# Designing a minibinder for a pyridoxamine 5'-phosphate oxidase family protein

The target is a pyridoxamine 5'-phosphate oxidase family protein from Chitinophagaceae.

Target sequence: MIESLSDQEIMNVVSNSVIGRLGCHADATTYVVPISFAYDSGYIYARSFEGMKVKMMRQNPEVCFQVDEMQSMADWKSVIMWGTFEELEKKADREMGLKILLSRILPNVSSETVKFTPEWPFASENLSEIEGIVFRIRIREMSGRMEKPNADLFKNW

Starting binder sequence: GGKGEEEARVRELFRKLLGLVKRLAKVRPEDGFISDEEREVQAQIQAVLAQLREVAPDSAKVQLYAKVVEFFVLLPDKDALLWAEETIKSYLS

A model of the two together, with the target as the first chain:
Amino acid sequence: MIESLSDQEIMNVVSNSVIGRLGCHADATTYVVPISFAYDSGYIYARSFEGMKVKMMRQNPEVCFQVDEMQSMADWKSVIMWGTFEELEKKADREMGLKILLSRILPNVSSETVKFTPEWPFASENLSEIEGIVFRIRIREMSGRMEKPNADLFKNW
Amino acid sequence: GGKGEEEARVRELFRKLLGLVKRLAKVRPEDGFISDEEREVQAQIQAVLAQLREVAPDSAKVQLYAKVVEFFVLLPDKDALLWAEETIKSYLS
Repeated sequence: MIESLSDQEIMNVVSNSVIGRLGCHADATTYVVPISFAYDSGYIYARSFEGMKVKMMRQNPEVCFQVDEMQSMADWKSVIMWGTFEELEKKADREMGLKILLSRILPNVSSETVKFTPEWPFASENLSEIEGIVFRIRIREMSGRMEKPNADLFKNW
Repeated sequence: GGKGEEEARVRELFRKLLGLVKRLAKVRPEDGFISDEEREVQAQIQAVLAQLREVAPDSAKVQLYAKVVEFFVLLPDKDALLWAEETIKSYLS
């Protein structure tokens, strides 16, 4: 059964995911690539090397971003987002974006990380030395769909 | 004794893993397409991760770091490999 996601379900999918698909276009060319990300307060944050996607987004900042949770062909959630690319160039802005990205990783392993190291598993004292283009997408609109399994009985047997 | 030898072996394996992750970053294309060379490097990475799990089965720290590295190397995103590198460097620092 295919249904629309509620706003809370959309936020759960986006907040619990670490990889999505970035869609961009420029000069009659459409380009879609996977990229790891974190969501925070209406923004998708990411870090990328120089490349086709950054070149295209600098030329045309209107983008689409897709995230999903795919358990099976009959058990999935998918969210599409539309928004605007913003490059984070100043040191303080880059560090803010990097902290958000590292916070995404920490929720997946944070209790283990805190128990064995009081610091991040990365060399956190040098955030400004982490390479790459740090950017965010200002999200304008989100839409989500899902399919629930009709027969959950196999899981309980 | 035994813990010092275990830690030395673990550090050797993480240094090998770092070299393989850096090699994977060189061969993996931006679009997430998987080449034969990438498959070969991935197989070597998985072998080192398996050795880490066997060498220090009771070390929660080793198992956590190996799990975090495995997570990032399996993502199709080339840029995620920098997080794997940072995780390994953090263990070795």

Nobody has measured binding here, and every structure and outcome below is a computed prediction.

## The binder's loops and neighboring helices

What happens if we change E to D at position 30, in a binder loop? The design is expected to be a weaker binder. E30 hydrogen-bonds to the target's Y31 and M52 backbone and forms a salt bridge with its K53. With D30, the binder cannot be placed reliably. Aspartate keeps the charge but is one carbon shorter, so reach may matter.

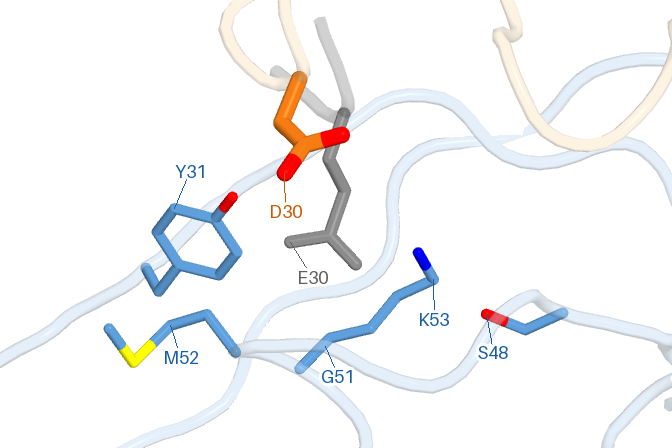
E to D at position 30, with the old side chain gray, the new one orange, and target Y31, M52 and K53 blue. Dashes in these pictures mark polar contacts in a single prediction; the discussion ignores those that don't recur across predictions.

How about L to V at position 64, in helix 3, with T to L at position 87, in helix 4? Predicted binding is about the same. Position 64 gives up target V109 and only grazes P121, while L87 keeps target F122 and adds P121. Loss and gain may cancel, and neither substitution is kept.

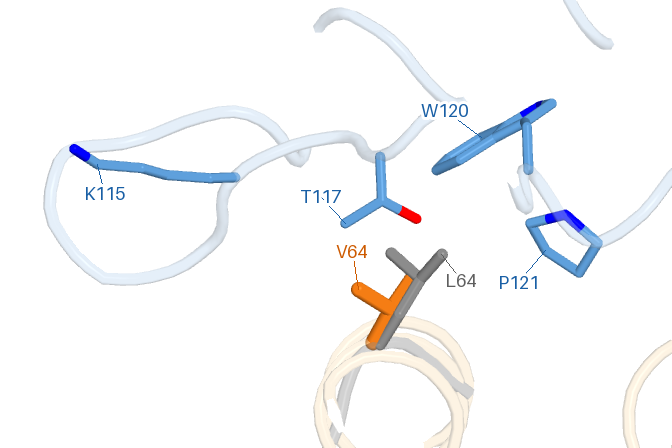
L to V at position 64 near target W120 and P121, with the old binder overlaid on the new pose.

Suppose helix 4 takes D to W at position 79 and E to L at position 86? The calculation strongly disfavors this design. D79 hydrogen-bonds to the target's S48 and F49 backbone and pairs with its K53, while E86 rests against target F122. The new complex is too uncertain to read. Bulky tryptophan plausibly disrupts the polar site, though its effect is not isolated.

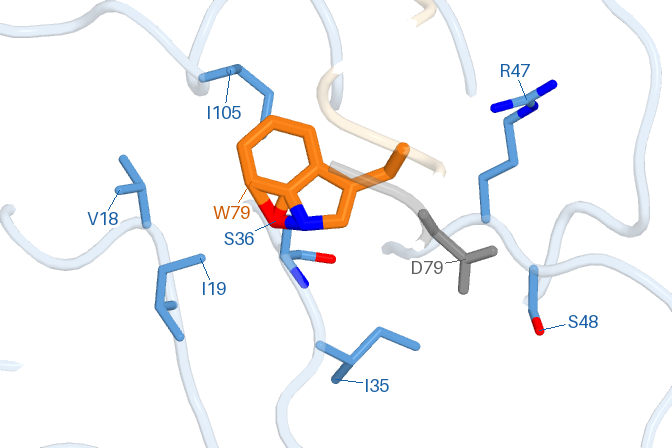
D to W at position 79, with target S36, R47 and S48.

What follows from K to Q at position 61, in helix 3, and D to N at position 77, in the next loop? Expected binding hardly changes. Q61 leaves target F116 for a light touch on V114. N77 still meets target I35 and hydrogen-bonds to S36, though no longer to its backbone, so a charge here seems dispensable. We keep the starting design.

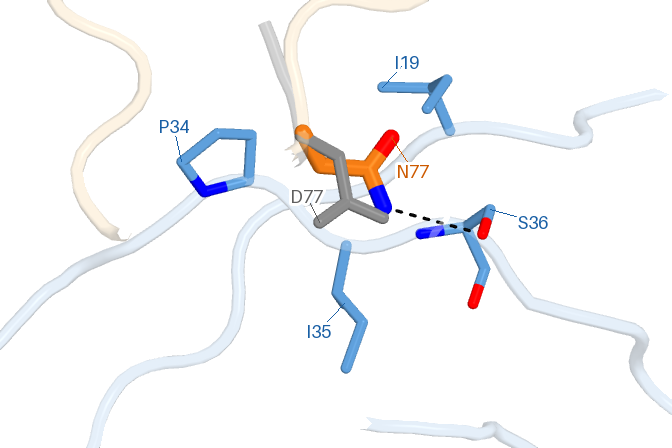
D to N at position 77, with target P34, I35 and S36.

What about E to K at position 30 with D to P at position 31? The calculation has no real preference, and the pair is dropped. Neither new loop residue holds on to the target, and the binder shifts. Its A25 now meets target F49, its L64 meets F116, and its K67 forms a salt bridge with E112, perhaps compensating for the lost E30 bonds.

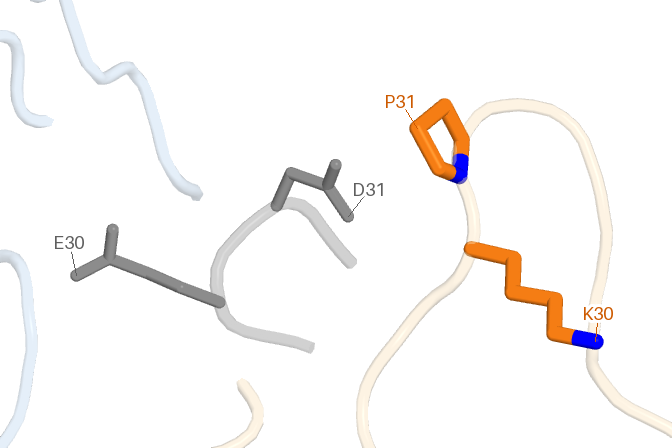
E to K at position 30 and D to P at position 31, with the old binder overlaid on the new pose.

Where do F to H at position 71, in helix 3, and E to A at position 86 leave us? Predicted binding stays roughly level, so neither is retained. Position 71 trades target V18 for P107 and a hydrogen bond to the I105 backbone. Little A86 still touches target F122 and adds I130, suggesting that this contact does not require glutamate.

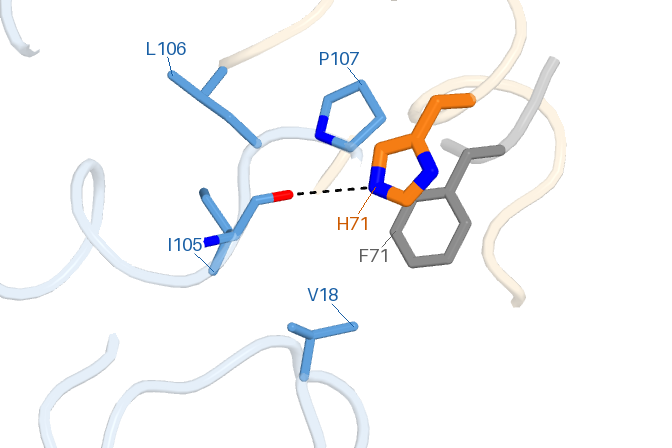
F to H at position 71, with target V18, I105 and P107.

And P to F at position 76, in the loop before helix 4, with D to Y at position 79? A weaker binder is expected. P76 nestles against target I19 and P34, and D79 bonds around target S48. No dependable arrangement emerges for the new design. Either losing proline's rigidity or replacing the small acid with a ring could be responsible.

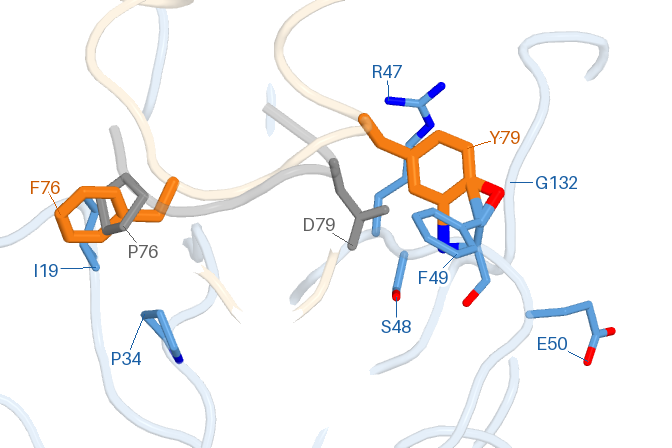
P to F at position 76 and D to Y at position 79, with target I19, P34, S48 and F49.

What does E to F at position 86 do alone? It is neither favored nor disfavored by the calculation. The ring lies against target F122, E125 and I130, while binder S90 loses its contact with F122. Extra nonpolar bulk here apparently buys little, and the start remains the best design so far.

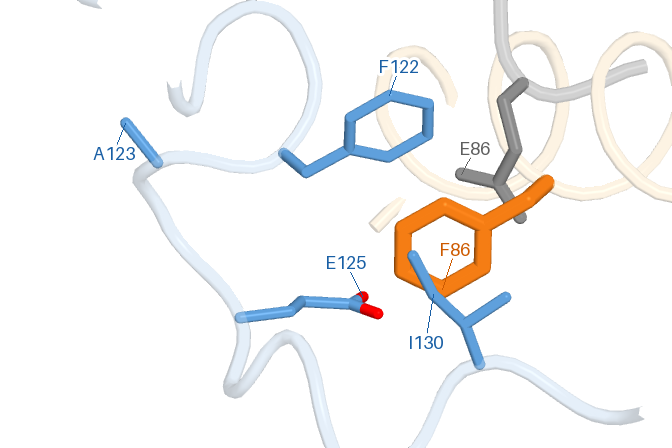
E to F at position 86, with target F122, E125 and I130.

How does E to K at position 30 fare with A to L at position 80, in helix 4? We get a much weaker predicted binder. A80 only brushes target S36, and the new complex has no trustworthy placement. Lysine may repel target K53, or leucine may crowd its surroundings. Since K30 is tolerated alongside P31, the accompanying substitution seems to matter.

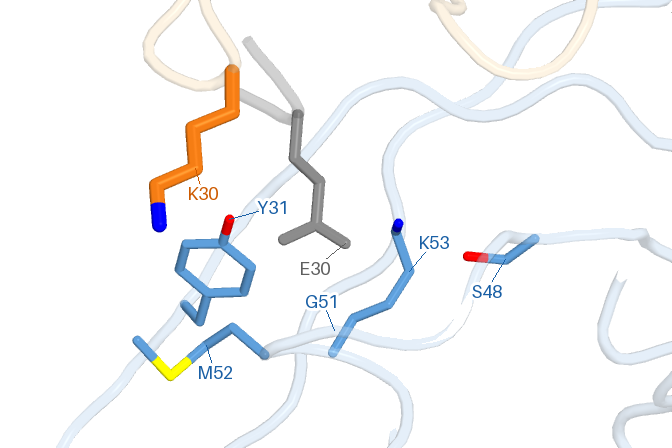
E to K at position 30, with target Y31, M52 and K53.

## Helix 3 and the polar contacts

What would you expect from A to E at position 60 and L to F at position 64, both in helix 3? The calculation favors the pair, making this the best design so far. Position 60 swaps a faint contact with target F116 for one with E112. F64 moves from target V109 to V114 and W120, and the binder's L82 backbone gains a hydrogen bond to target R47. Aromatic packing is a plausible explanation, but neither substitution is tested alone.

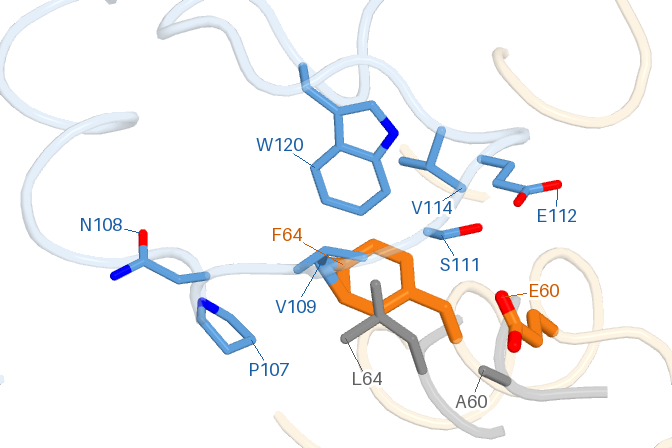
A to E at position 60 and L to F at position 64, with target E112, V114 and W120.

On this background, what comes of E to D at position 30 with E to N at position 85, in helix 4? The design is disfavored by the calculation. N85 removes a negative charge near target E131, but D30 merely skims target Y31 and V33, without glutamate's hydrogen bonds or salt bridge. The shorter reach probably outweighs any relief from repulsion.

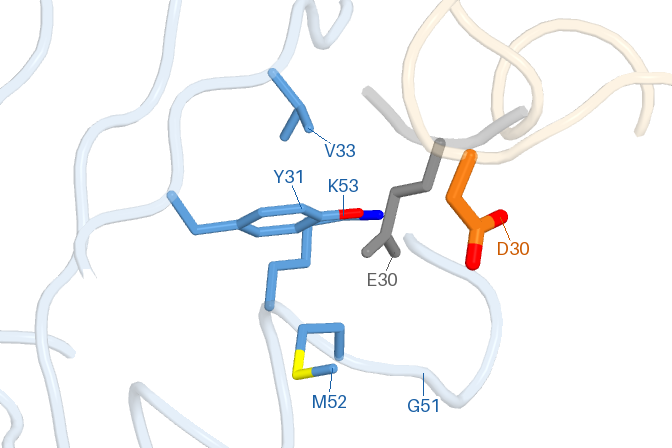
E to D at position 30, with target Y31, V33 and K53.

What if we change P to S at position 29, in a loop, and K to M at position 61? This is expected to be a stronger binder, and both substitutions carry forward. Neither old residue has a lasting target contact at this stage. S29 has none either, M61 just grazes target V114, and binder L82 loses its backbone bond to target R47. The contacts do not explain the gain.

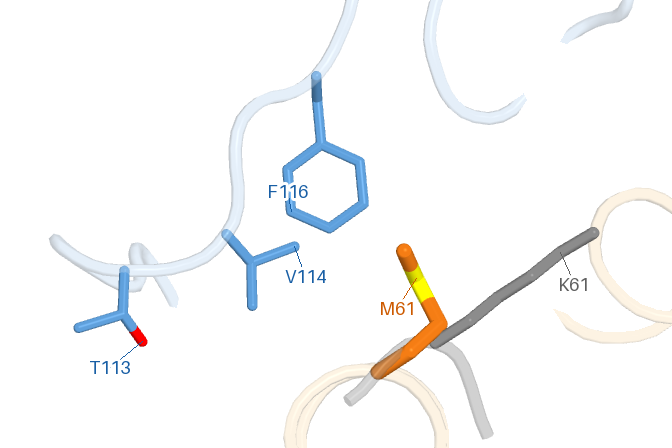
K to M at position 61, with target T113, V114 and F116.

What is the effect of D to N at position 79 alone? Predicted binding weakens. N79 keeps the hydrogen bonds to target S48 and F49, but the salt bridge with K53 becomes a hydrogen bond. Binder E30 also loses its bonds to the target backbone. Because asparagine is nearly the same size, this points to the negative charge.

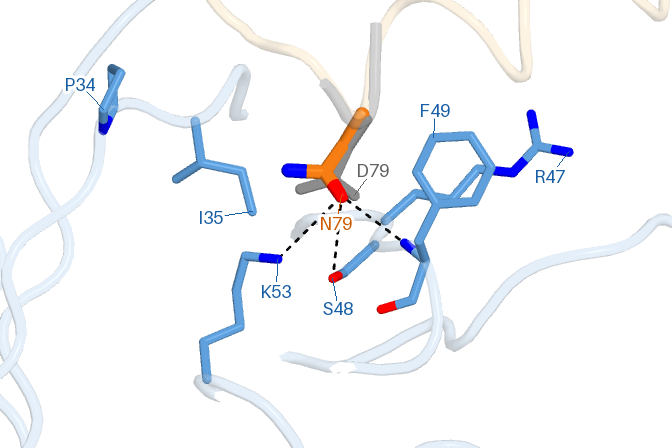
D to N at position 79, with target S48, F49 and K53.

How do F to K at position 72, in helix 3, and L to N at position 75, in the following loop, work out? The design is expected to be a far weaker binder. F72's packing against target I105 and L106 gives way to a hydrogen bond from K72 to the I105 backbone. N75 bonds to target S36, which leucine only brushes. The new polar bonds probably cannot repay the lost hydrophobic contact.

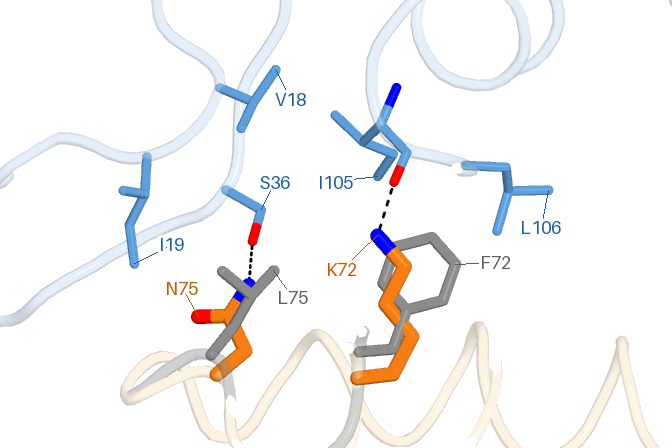
F to K at position 72 and L to N at position 75, with target S36, I105 and L106.

## Helix 4 and the loop at position 30

What about E to D at position 86? It is favored by the calculation and gives the best design so far. D86 keeps target F122, lets go of I130 and forms a salt bridge with R47. The shorter acid seems to position its charge better for that arginine, a pairing that alanine, leucine and phenylalanine cannot offer.

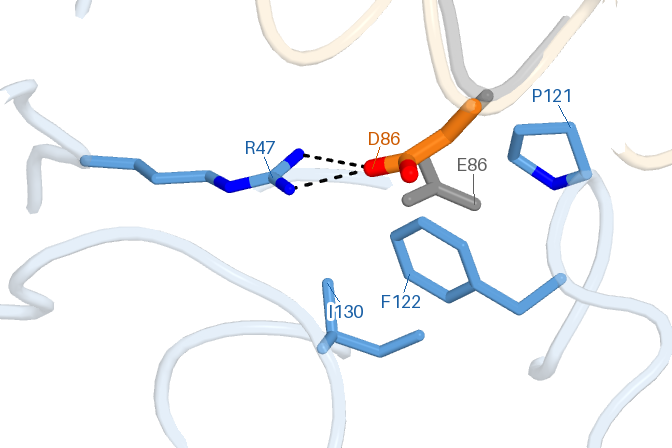
E to D at position 86, with target R47, F122 and I130.

Where does E to W at position 30 take us? Expected binding falls sharply. Tryptophan leans on target F49 and abandons glutamate's network with target Y31, V33, M52 and K53. A large ring appears to be a poor exchange for those hydrogen bonds and the charge pair.

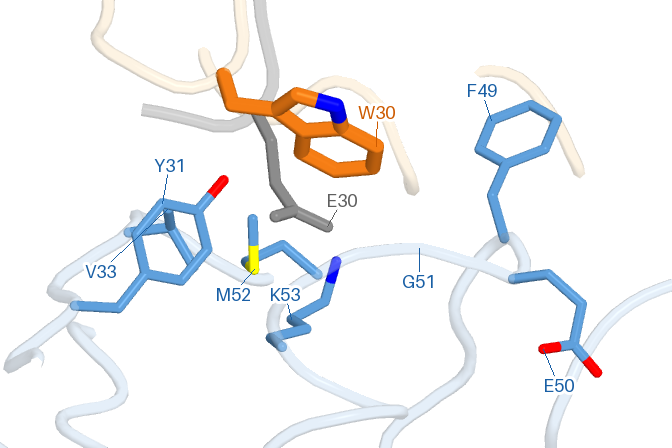
E to W at position 30, with target Y31, F49 and K53.

And E to Y at position 30 with F to L at position 64? The calculation disfavors the combination. Y30 touches target V33 and hydrogen-bonds to K53, but offers no salt bridge. L64 keeps target F116 while exchanging V109 and W120 for E112 and T113. Either substitution could contribute to the decline.

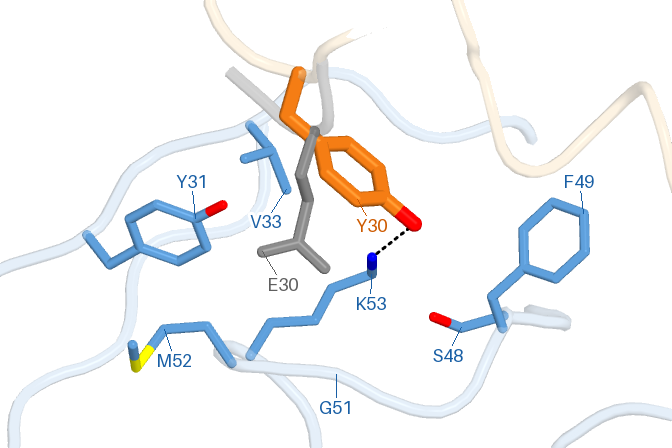
E to Y at position 30, with target Y31, V33 and K53.

## The whole interface

The best design overall carries P to S at position 29, A to E at position 60, K to M at position 61, L to F at position 64 and E to D at position 86. It is expected to be a far stronger binder than the start, and its interface is modelled with confidence.

Final binder sequence: GGKGEEEARVRELFRKLLGLVKRLAKVRSEDGFISDEEREVQAQIQAVLAQLREVAPDSEMVQFYAKVVEFFVLLPDKDALLWAEDTIKSYLS

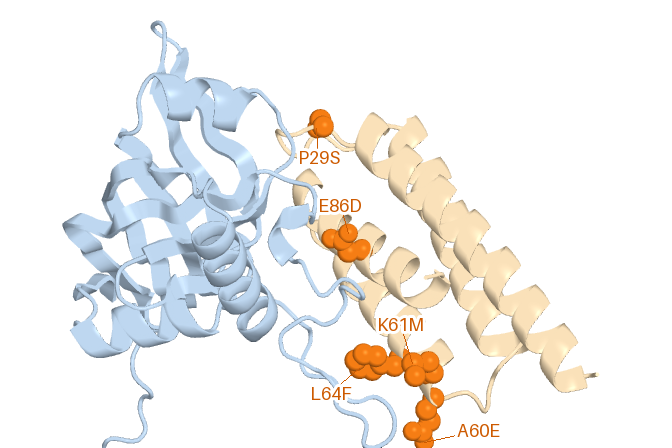
The final complex, with the target pale blue, the binder pale orange and the substituted side chains as orange spheres.

So what does this target want? The predictions favor well-placed acids on the binder: glutamate at 30 and aspartate at 79 for target K53 and its neighbors, and aspartate at 86 for target R47. At 77, either aspartate or asparagine can hydrogen-bond to target S36.

The favored designs also cover nonpolar patches with aromatic rings. Binder F64 meets target V109, F116 and W120, and binder F72 meets target I105 and L106. Binder W83, never varied, lies against target L98, L101, L102 and F122.

The predictions argue against shortening E30 or making it aromatic, and against removing the charge at 79. With less certainty, because the substitutions come in pairs, they also discourage large rings at 76 and 79, lysine at 30 together with leucine at 80, and polar side chains at 72 and 75.